Scientist: A glutamate on one of the target's helices stands out, with charged, polar and aromatic antibody side chains gathered around it. The target is a DUF2129 domain-containing protein, possibly just one domain of it: MMSIVERTQLIIYIKSPKHERQLRKFGHIVHINRSEKWLSMYVNSDKLEWTLEQLEKLKFVTNVINSSYKSLKKDYSTTSAE

The binder is an antibody Fv, with heavy chain (HC) and light chain (LC) each numbered sequentially, and it starts as: VH: QVQLVQSGAEVKKPGSSVKVSCKASGGTFSKDKVSWVRQAPGQGLEYLGYILPSLNYINYNEKFKGRVTITADKSTSTAYMELSSLRSEDTAVYYCARGIAPTSPFYNAMDVWGQGTMVTVSS VL: DVVMTQSPLSLPVTLGQPASISCRSSQSLLYSDGNNLLNWFQQRPGQSPRRLIYKASTRDSGVPDRFSGSGSGTDFTLKISRVEAEDVGVYYCMQDRYLPITFGQGTKLEIK

Predicted structure:
């Protein structure tokens, strides 16, 4: 059976767009909104909590959202299919 | 040491909402993971979600289909859980629990628990 | 969701005798750092749960050494070497390797 690596999409708010470079080591940045000061990143779901711990240490990170849980009540994601 | 004190018992009608508070003392709230768990009378424990107040990052249990809203106020060291569209099966004791985060979030789930908040949903 | 299955669900034990509770998960709880993300909780009648064991075998501070946890992967055991009257209550295993966090059904320990 082929193994599938699950990914979690995070929206990471930062104090300045210049900080995006320091975040590249955590996952794949797919979009940067420089005017609103956030970026979208995919991380391996297995490393989600470790990534959140590392982001907590960064003073320039102000908010982190799992994009699957935005205000849409039907917009679910799952890491438990395995 | 760390204590979690929850708001008092509530009696609610079906279709309404309830918001339970969980105030932390004796620790660093901003580095905690605050989890919410419920227990229906005579039954086991069920996970609702968690919040990382430092990041305002929230994980929800999909089972609740957007009926649960979890928030935190760092200035008062208080986490909140709101459950909407209440049904009789939502009658339960609601607990908050926190993880102490020394080196890894993997090891810090639910080592300190609040006293519980009884929510009774009846017509 | 990862299913956590406890056995037995009811456990009458004579004071001073050992007790053993099994917990099985539907998926491996082994993480890449070598730790098994399995926890044991005790809930005394009318009280909030109390964590006893984390990382499958590490006792929390203040937990008596008569409690021990073991196991790896999908099969885990909580042992009480000599049951005392204060040990009466319901015991839950919990996994936090995968989301959502899931609990076993509980094992009610009683003194017979």
């Amino acid at each position: 059976m082929m193994s599938i690596v699950e990914r979690t999409q995070l929206i990471i708010y930062i104090k300045s767009p210049k900080h995006e470079r320091q975040l590249r080591k955590f996952g794949h940045i797919v979009h940067i909104n420089r005017s609103e000061k956030w970026l979208s990143m995919y991380v391996n779901s297995d490393k989600l909590e470790w990534t959140l711990e590392q982001l907590e240490k960064l003073k320039f990170v102000t908010n982190v959202i799992n994009s699957s849980y935005k205000s849409l009540k039907k917009d679910y994601s799952t890491t438990s299919a395995e | 040491q760390v204590q979690l004190v929850q708001s008092g018992a509530e009696v609610k009608k079906p279709g309404s909402s309830v918001k339970v508070s969980c105030k932390a003392s004796g620790g660093t709230f901003s580095k905690d993971k605050v989890s919410w768990v419920r227990q229906a009378p005579g039954q086991g424990l069920e996970y609702l979600g968690y919040i990382l107040p430092s990041l305002n990052y929230i994980n929800y249990n999909e089972k609740f289909k957007g009926r649960v809203t979890i928030t935190a106020d760092k200035s008062t060291s208080t986490a909140y859980m709101e459950l909407s569209s209440l049904r009789s099966e939502d009658t339960a004791v609601y607990y908050c629990a926190r993880g102490i985060a020394p080196t890894s979030p993997f090891y810090n789930a639910m080592d300190v628990w609040g006293q519980g908040t009884m929510v009774t949903v009846s017509s | 969701d990862v299913v956590m299955t406890q056995s037995p669900l009811s456990l009458p034990v004579t004071l001073g005798q050992p007790a053993s509770i099994s917990c099985r998960s539907s998926q491996s709880l082994l993480y890449s750092d070598g730790n098994n993300l399995l926890n044991w909780f005790q809930q005394r009648p009318g009280q909030s749960p109390r964590r006893l064991i984390y990382k499958a075998s590490t006792r929390d501070s203040g937990v008596p050494d008569r409690f021990s946890g073991s196991g790896s992967g999908t099969d885990f055991t909580l042992k009480i070497s000599r049951v005392e009257a204060e040990d009466v209550g319901v015991y839950y295993c919990m996994q936090d390797r995968y989301l959502p966090i899931t609990f076993g059904q509980g094992t009610k320990l009683e003194i017979k």

How do the two meet?

Colleague: Every structure and every shift in binding here is a computed prediction, with no measurement to confirm it. That glutamate, target E49, forms a salt bridge with HC K33 and a hydrogen bond with HC Y50, while HC P105 and F106 rest against it. CDR-H2 also covers target L52, L55 and E56 on the helix and V64 to N66 on a neighbouring strand.

Scientist: What does LC R97K do?

Colleague: This CDR-L3 arginine only grazes target D46. Predicted binding is essentially unchanged, so the starting design remains the current lead. Lysine finds no lasting contact, but it keeps the positive charge, and there is probably little to lose.

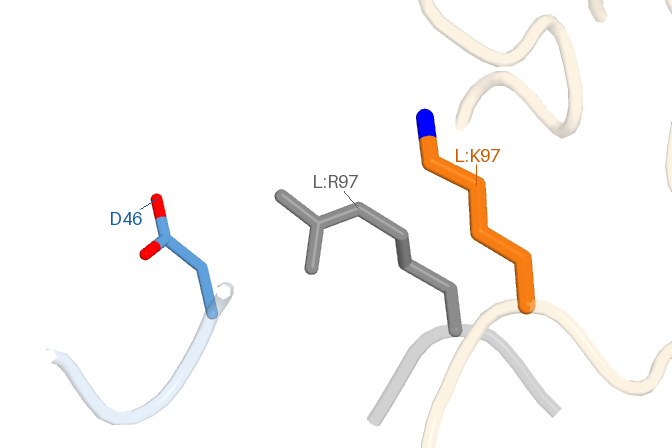
LC R97K near target D46, with the old side chain gray, the new one orange and target residues blue. In every panel, a dashed line is a polar contact in that particular model; only those that persist from model to model count as bonds in the text.

Scientist: And HC S54R?

Colleague: The serine, in CDR-H2, lies against target E56 and hydrogen-bonds to it. The variant comes out ahead in the prediction and becomes the current lead. Arginine still leans on target E56 and hydrogen-bonds to the backbone of target E56, L58 and V61, although HC L55 loses touch with target L52. Carbonyls are often exposed where a helix gives way to a loop, which probably suits a long, positive hydrogen-bond donor.

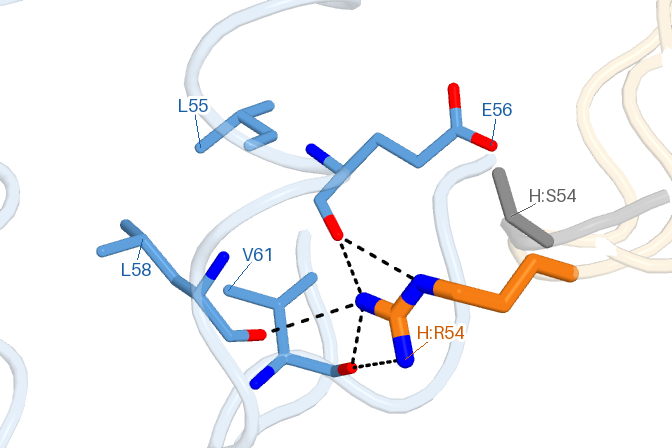
HC S54R with target L55, E56, L58 and V61.

Scientist: What about HC L55W, next door?

Colleague: That leucine nestles against target L55, E56 and V64, and its backbone hydrogen-bonds to that of V64. Predicted binding is sharply reduced. No reliable bound arrangement emerges, so I can only infer that tryptophan is too bulky to sit between helix and strand.

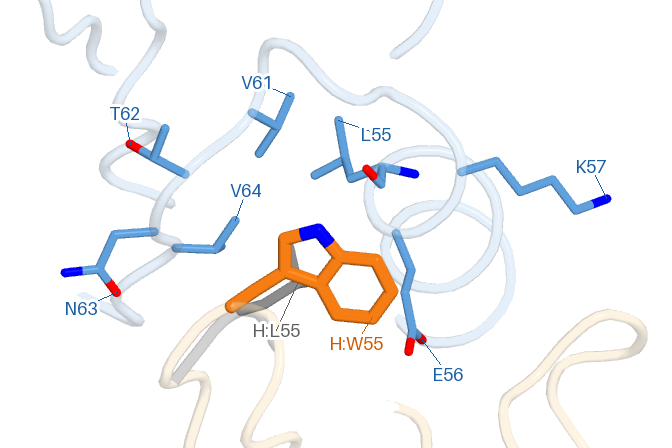
HC L55W laid onto the earlier design's pose, with target L55, E56, V61 and V64.

Scientist: How does HC Y57D fare?

Colleague: This CDR-H2 tyrosine lies across target L52, V64 and N66 and hydrogen-bonds to N66. The variant comes out far behind in the prediction. Its placement is uncertain, but aspartate probably leaves the hydrophobic patch uncovered while bringing negative charge toward an acidic helix.

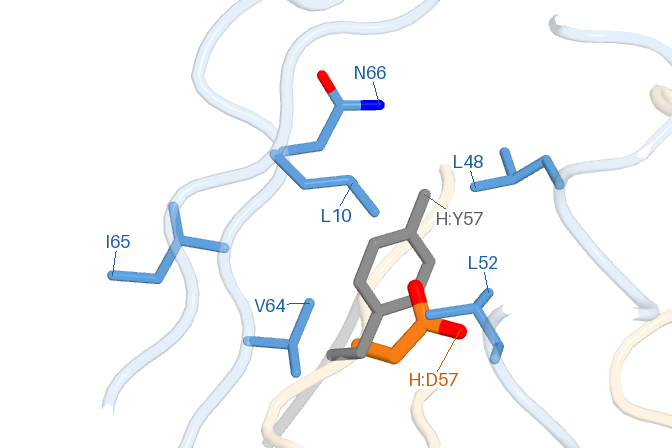
HC Y57D overlaid on the earlier design's pose, with target L52, V64 and N66.

Scientist: And a different ring there, HC Y57H?

Colleague: It replaces the same tyrosine over target L52, V64 and N66, and predicted binding is greatly reduced. There is no trustworthy pose to inspect. Histidine is smaller and more polar, so it may cover the patch poorly.

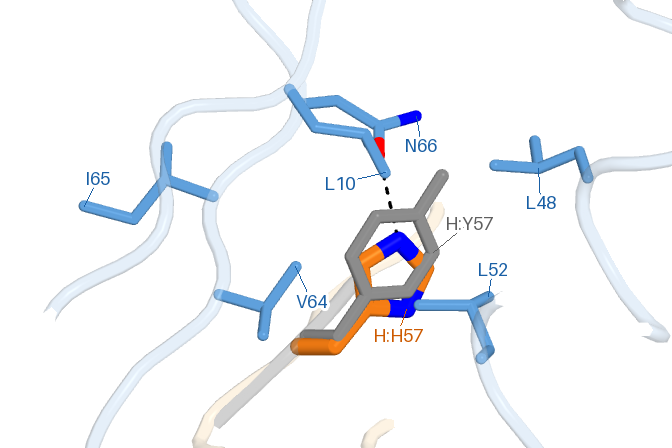
HC Y57H with target L52, V64, I65 and N66.

Scientist: What happens with HC L55K?

Colleague: Exchanging the leucine that touches target L55, E56 and V64 puts the variant far behind in the prediction. The model cannot place it with confidence. Lysine might seem a partner for target E56, but burying its charge beside hydrophobic residues probably costs more than that pairing could return.

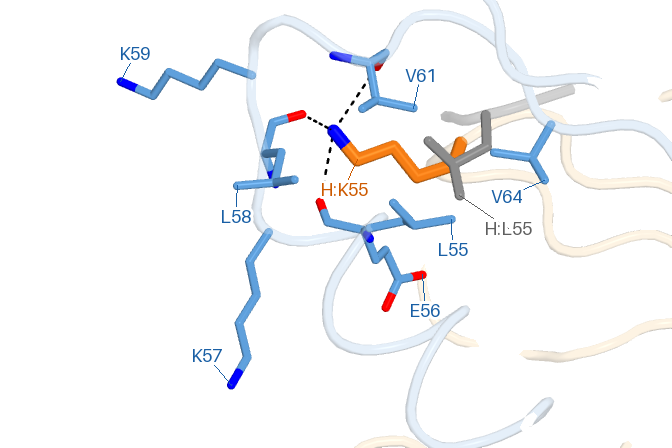
HC L55K with target L55, E56, V61 and V64.

Scientist: What about HC Y57V?

Colleague: The tyrosine offers a broad face to target L52 and V64 and a hydrogen bond to target N66. With valine, predicted binding is heavily reduced, and the pose is unresolved. Hydrophobic character alone seems insufficient, since valine has neither the reach nor the hydroxyl.

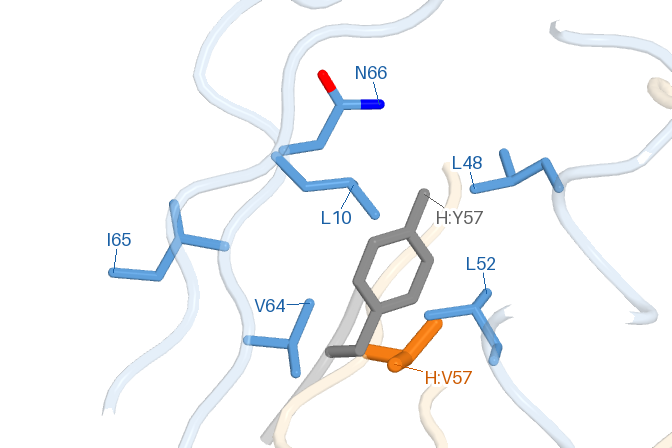
HC Y57V laid onto the earlier design's pose, with target L52, V64 and N66.

Scientist: And HC R54M?

Colleague: The current lead's arginine rests on target E56 and bonds to the backbone of target E56, L58 and V61. Methionine comes out far behind in the prediction, with no dependable pose. It is long, but unlike both serine and arginine its side chain cannot donate a hydrogen bond, which may be what this position needs.

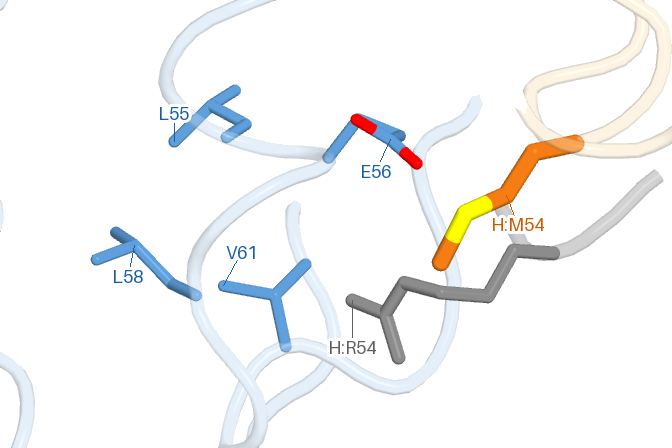
HC R54M with target L55, E56, L58 and V61.

Scientist: How about HC L55Y?

Colleague: This is again the leucine tucked against target L55, E56 and V64. Predicted binding is steeply reduced, and the new contacts cannot be read reliably. As with tryptophan, a rigid ring may crowd the site and disturb the backbone pairing with target V64.

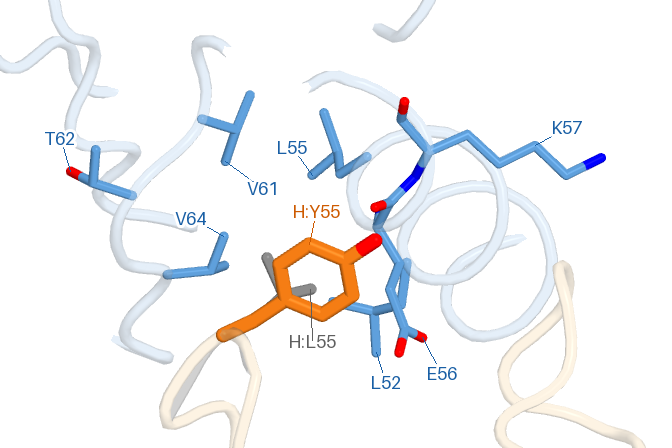
HC L55Y overlaid on the earlier design's pose, with target L52, L55, E56 and V64.

Scientist: What does LC Y98H do?

Colleague: This CDR-L3 tyrosine has no persistent contact with the target. The prediction is about level, so the change is not kept. Histidine has no such contact either, which probably explains the indifference.

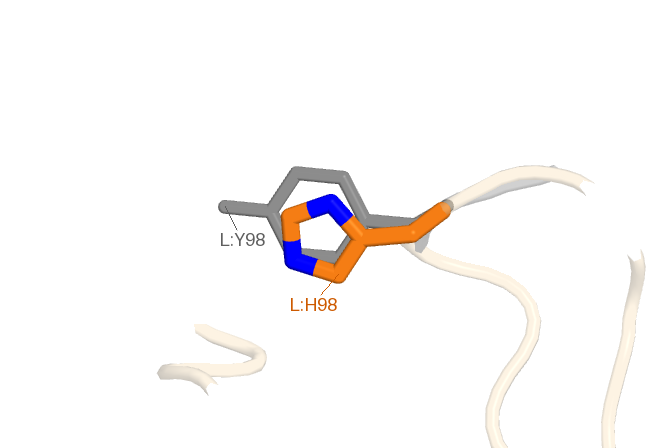
LC Y98H, with no target residue close enough to be drawn.

Scientist: And HC L55N?

Colleague: Asparagine is close in size to the leucine that meets target L55, E56 and V64. The variant lands far behind in the prediction, without a credible pose. Crowding is an unlikely cause here, so the position seems to need a nonpolar surface as well as a suitable shape.

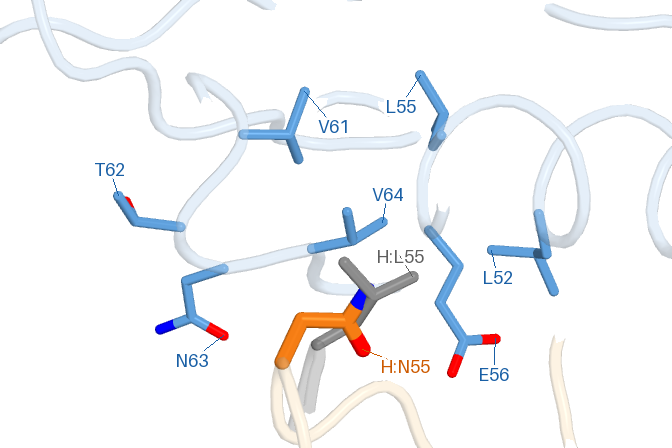
HC L55N laid onto the earlier design's pose, with target L55, E56 and V64.

Scientist: What about LC D96N?

Colleague: The aspartate, in CDR-L3, makes no stable contact with the target. Predicted binding is improved, and the change joins HC S54R in the current lead. Asparagine merely brushes target E49, but the adjacent LC R97 gains a salt bridge with target D46. Removing a negative charge probably eases repulsion from this acidic surface and may free that arginine to reach across.

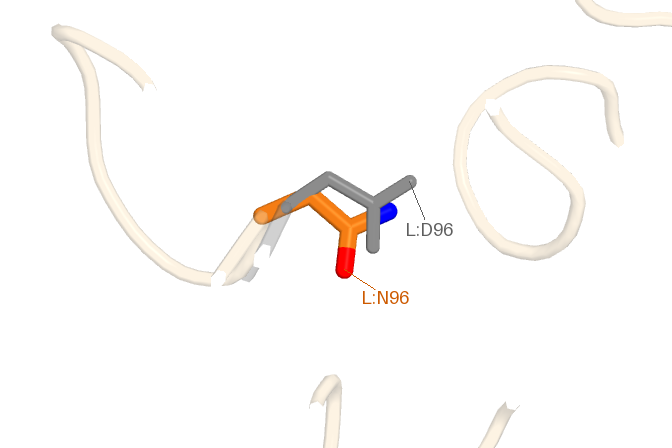
LC D96N, with no target residue near enough to be drawn.

Scientist: How does HC L55W fare on this new background?

Colleague: The leucine still sits against target L55, E56 and V64, with its backbone bond to V64. Predicted binding is again greatly reduced, and the pose stays uncertain. The LC change presumably does nothing to make room for tryptophan.

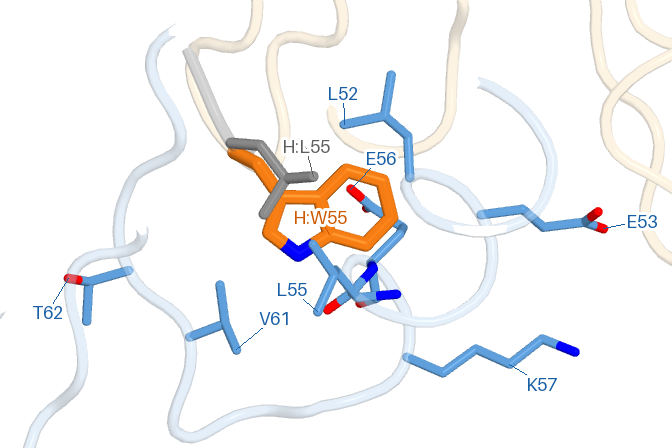
HC L55W overlaid on the earlier design's pose, with target L52, L55, E56 and V61.

Scientist: And LC I101Y?

Colleague: This CDR-L3 isoleucine has no consistent partner on the target. The variant comes out ahead in the prediction, so the current lead takes on this change too. Tyrosine presses against target E49 and hydrogen-bonds to it. Its longer reach and hydroxyl probably let it engage a carboxylate that isoleucine cannot.

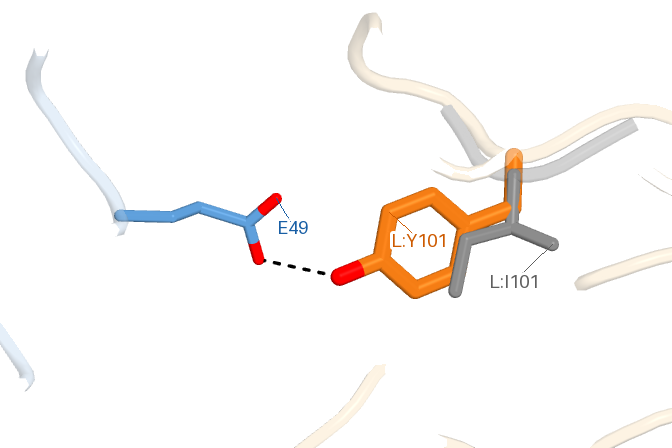
LC I101Y with target E49.

Scientist: With those LC changes in place, what does HC Y57H do?

Colleague: The tyrosine now spans target L52, V64, I65 and N66, hydrogen-bonding to N66. Histidine comes out far behind in the prediction. It still touches target L52, V64 and N66, but the hydrogen bond and the contact with target I65 are gone. HC Y50 also loses its hydrogen bond and packing with target E49, suggesting that HC Y57 helps seat the rest of CDR-H2.

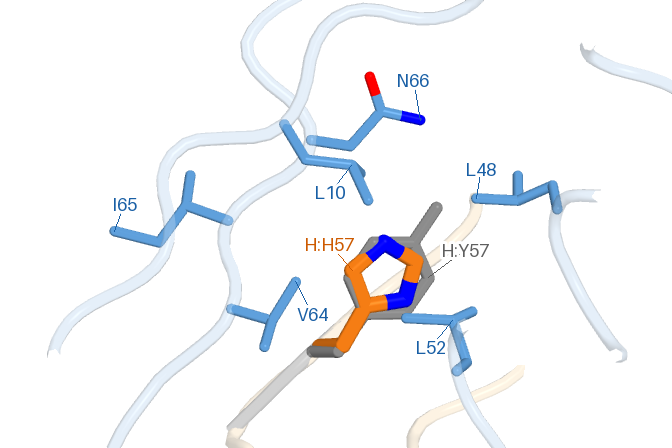
HC Y57H with target L52, V64, I65 and N66.

Scientist: Which design is best overall?

Colleague: The one carrying HC S54R, LC D96N and LC I101Y. It comes out far ahead of the start in the prediction, with a confidently modelled interface. Its sequence is: VH: QVQLVQSGAEVKKPGSSVKVSCKASGGTFSKDKVSWVRQAPGQGLEYLGYILPRLNYINYNEKFKGRVTITADKSTSTAYMELSSLRSEDTAVYYCARGIAPTSPFYNAMDVWGQGTMVTVSS VL: DVVMTQSPLSLPVTLGQPASISCRSSQSLLYSDGNNLLNWFQQRPGQSPRRLIYKASTRDSGVPDRFSGSGSGTDFTLKISRVEAEDVGVYYCMQNRYLPYTFGQGTKLEIK

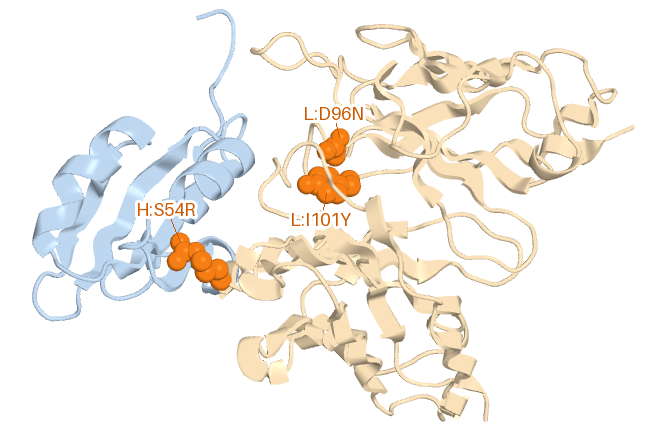
The whole final complex, with the target pale blue, the binder pale orange and the side chains from HC S54R, LC D96N and LC I101Y as orange spheres.

Scientist: So what does this target want from a binder?

Colleague: The predictions favor a closely fitted CDR-H2. That means leucine at HC 55 against target L55 and V64, tyrosine at HC 57 covering target L52 and V64 and bonding to N66, and a hydrogen-bond donor at HC 54, preferably arginine, for the backbone at the helix end. Around target E49 they favor positive charge and hydroxyls, supplied by HC K33, HC Y50 and LC Y101. They prefer neutral asparagine to aspartate at LC 96, beside the LC R97 that pairs with target D46.

They argue against aromatic, charged or polar replacements at HC 55, smaller side chains at HC 57 and methionine at HC 54. The likely pattern is to match shape over the hydrophobic patch, and to meet the acidic helix with hydrogen-bond donors while keeping negative charge away from it.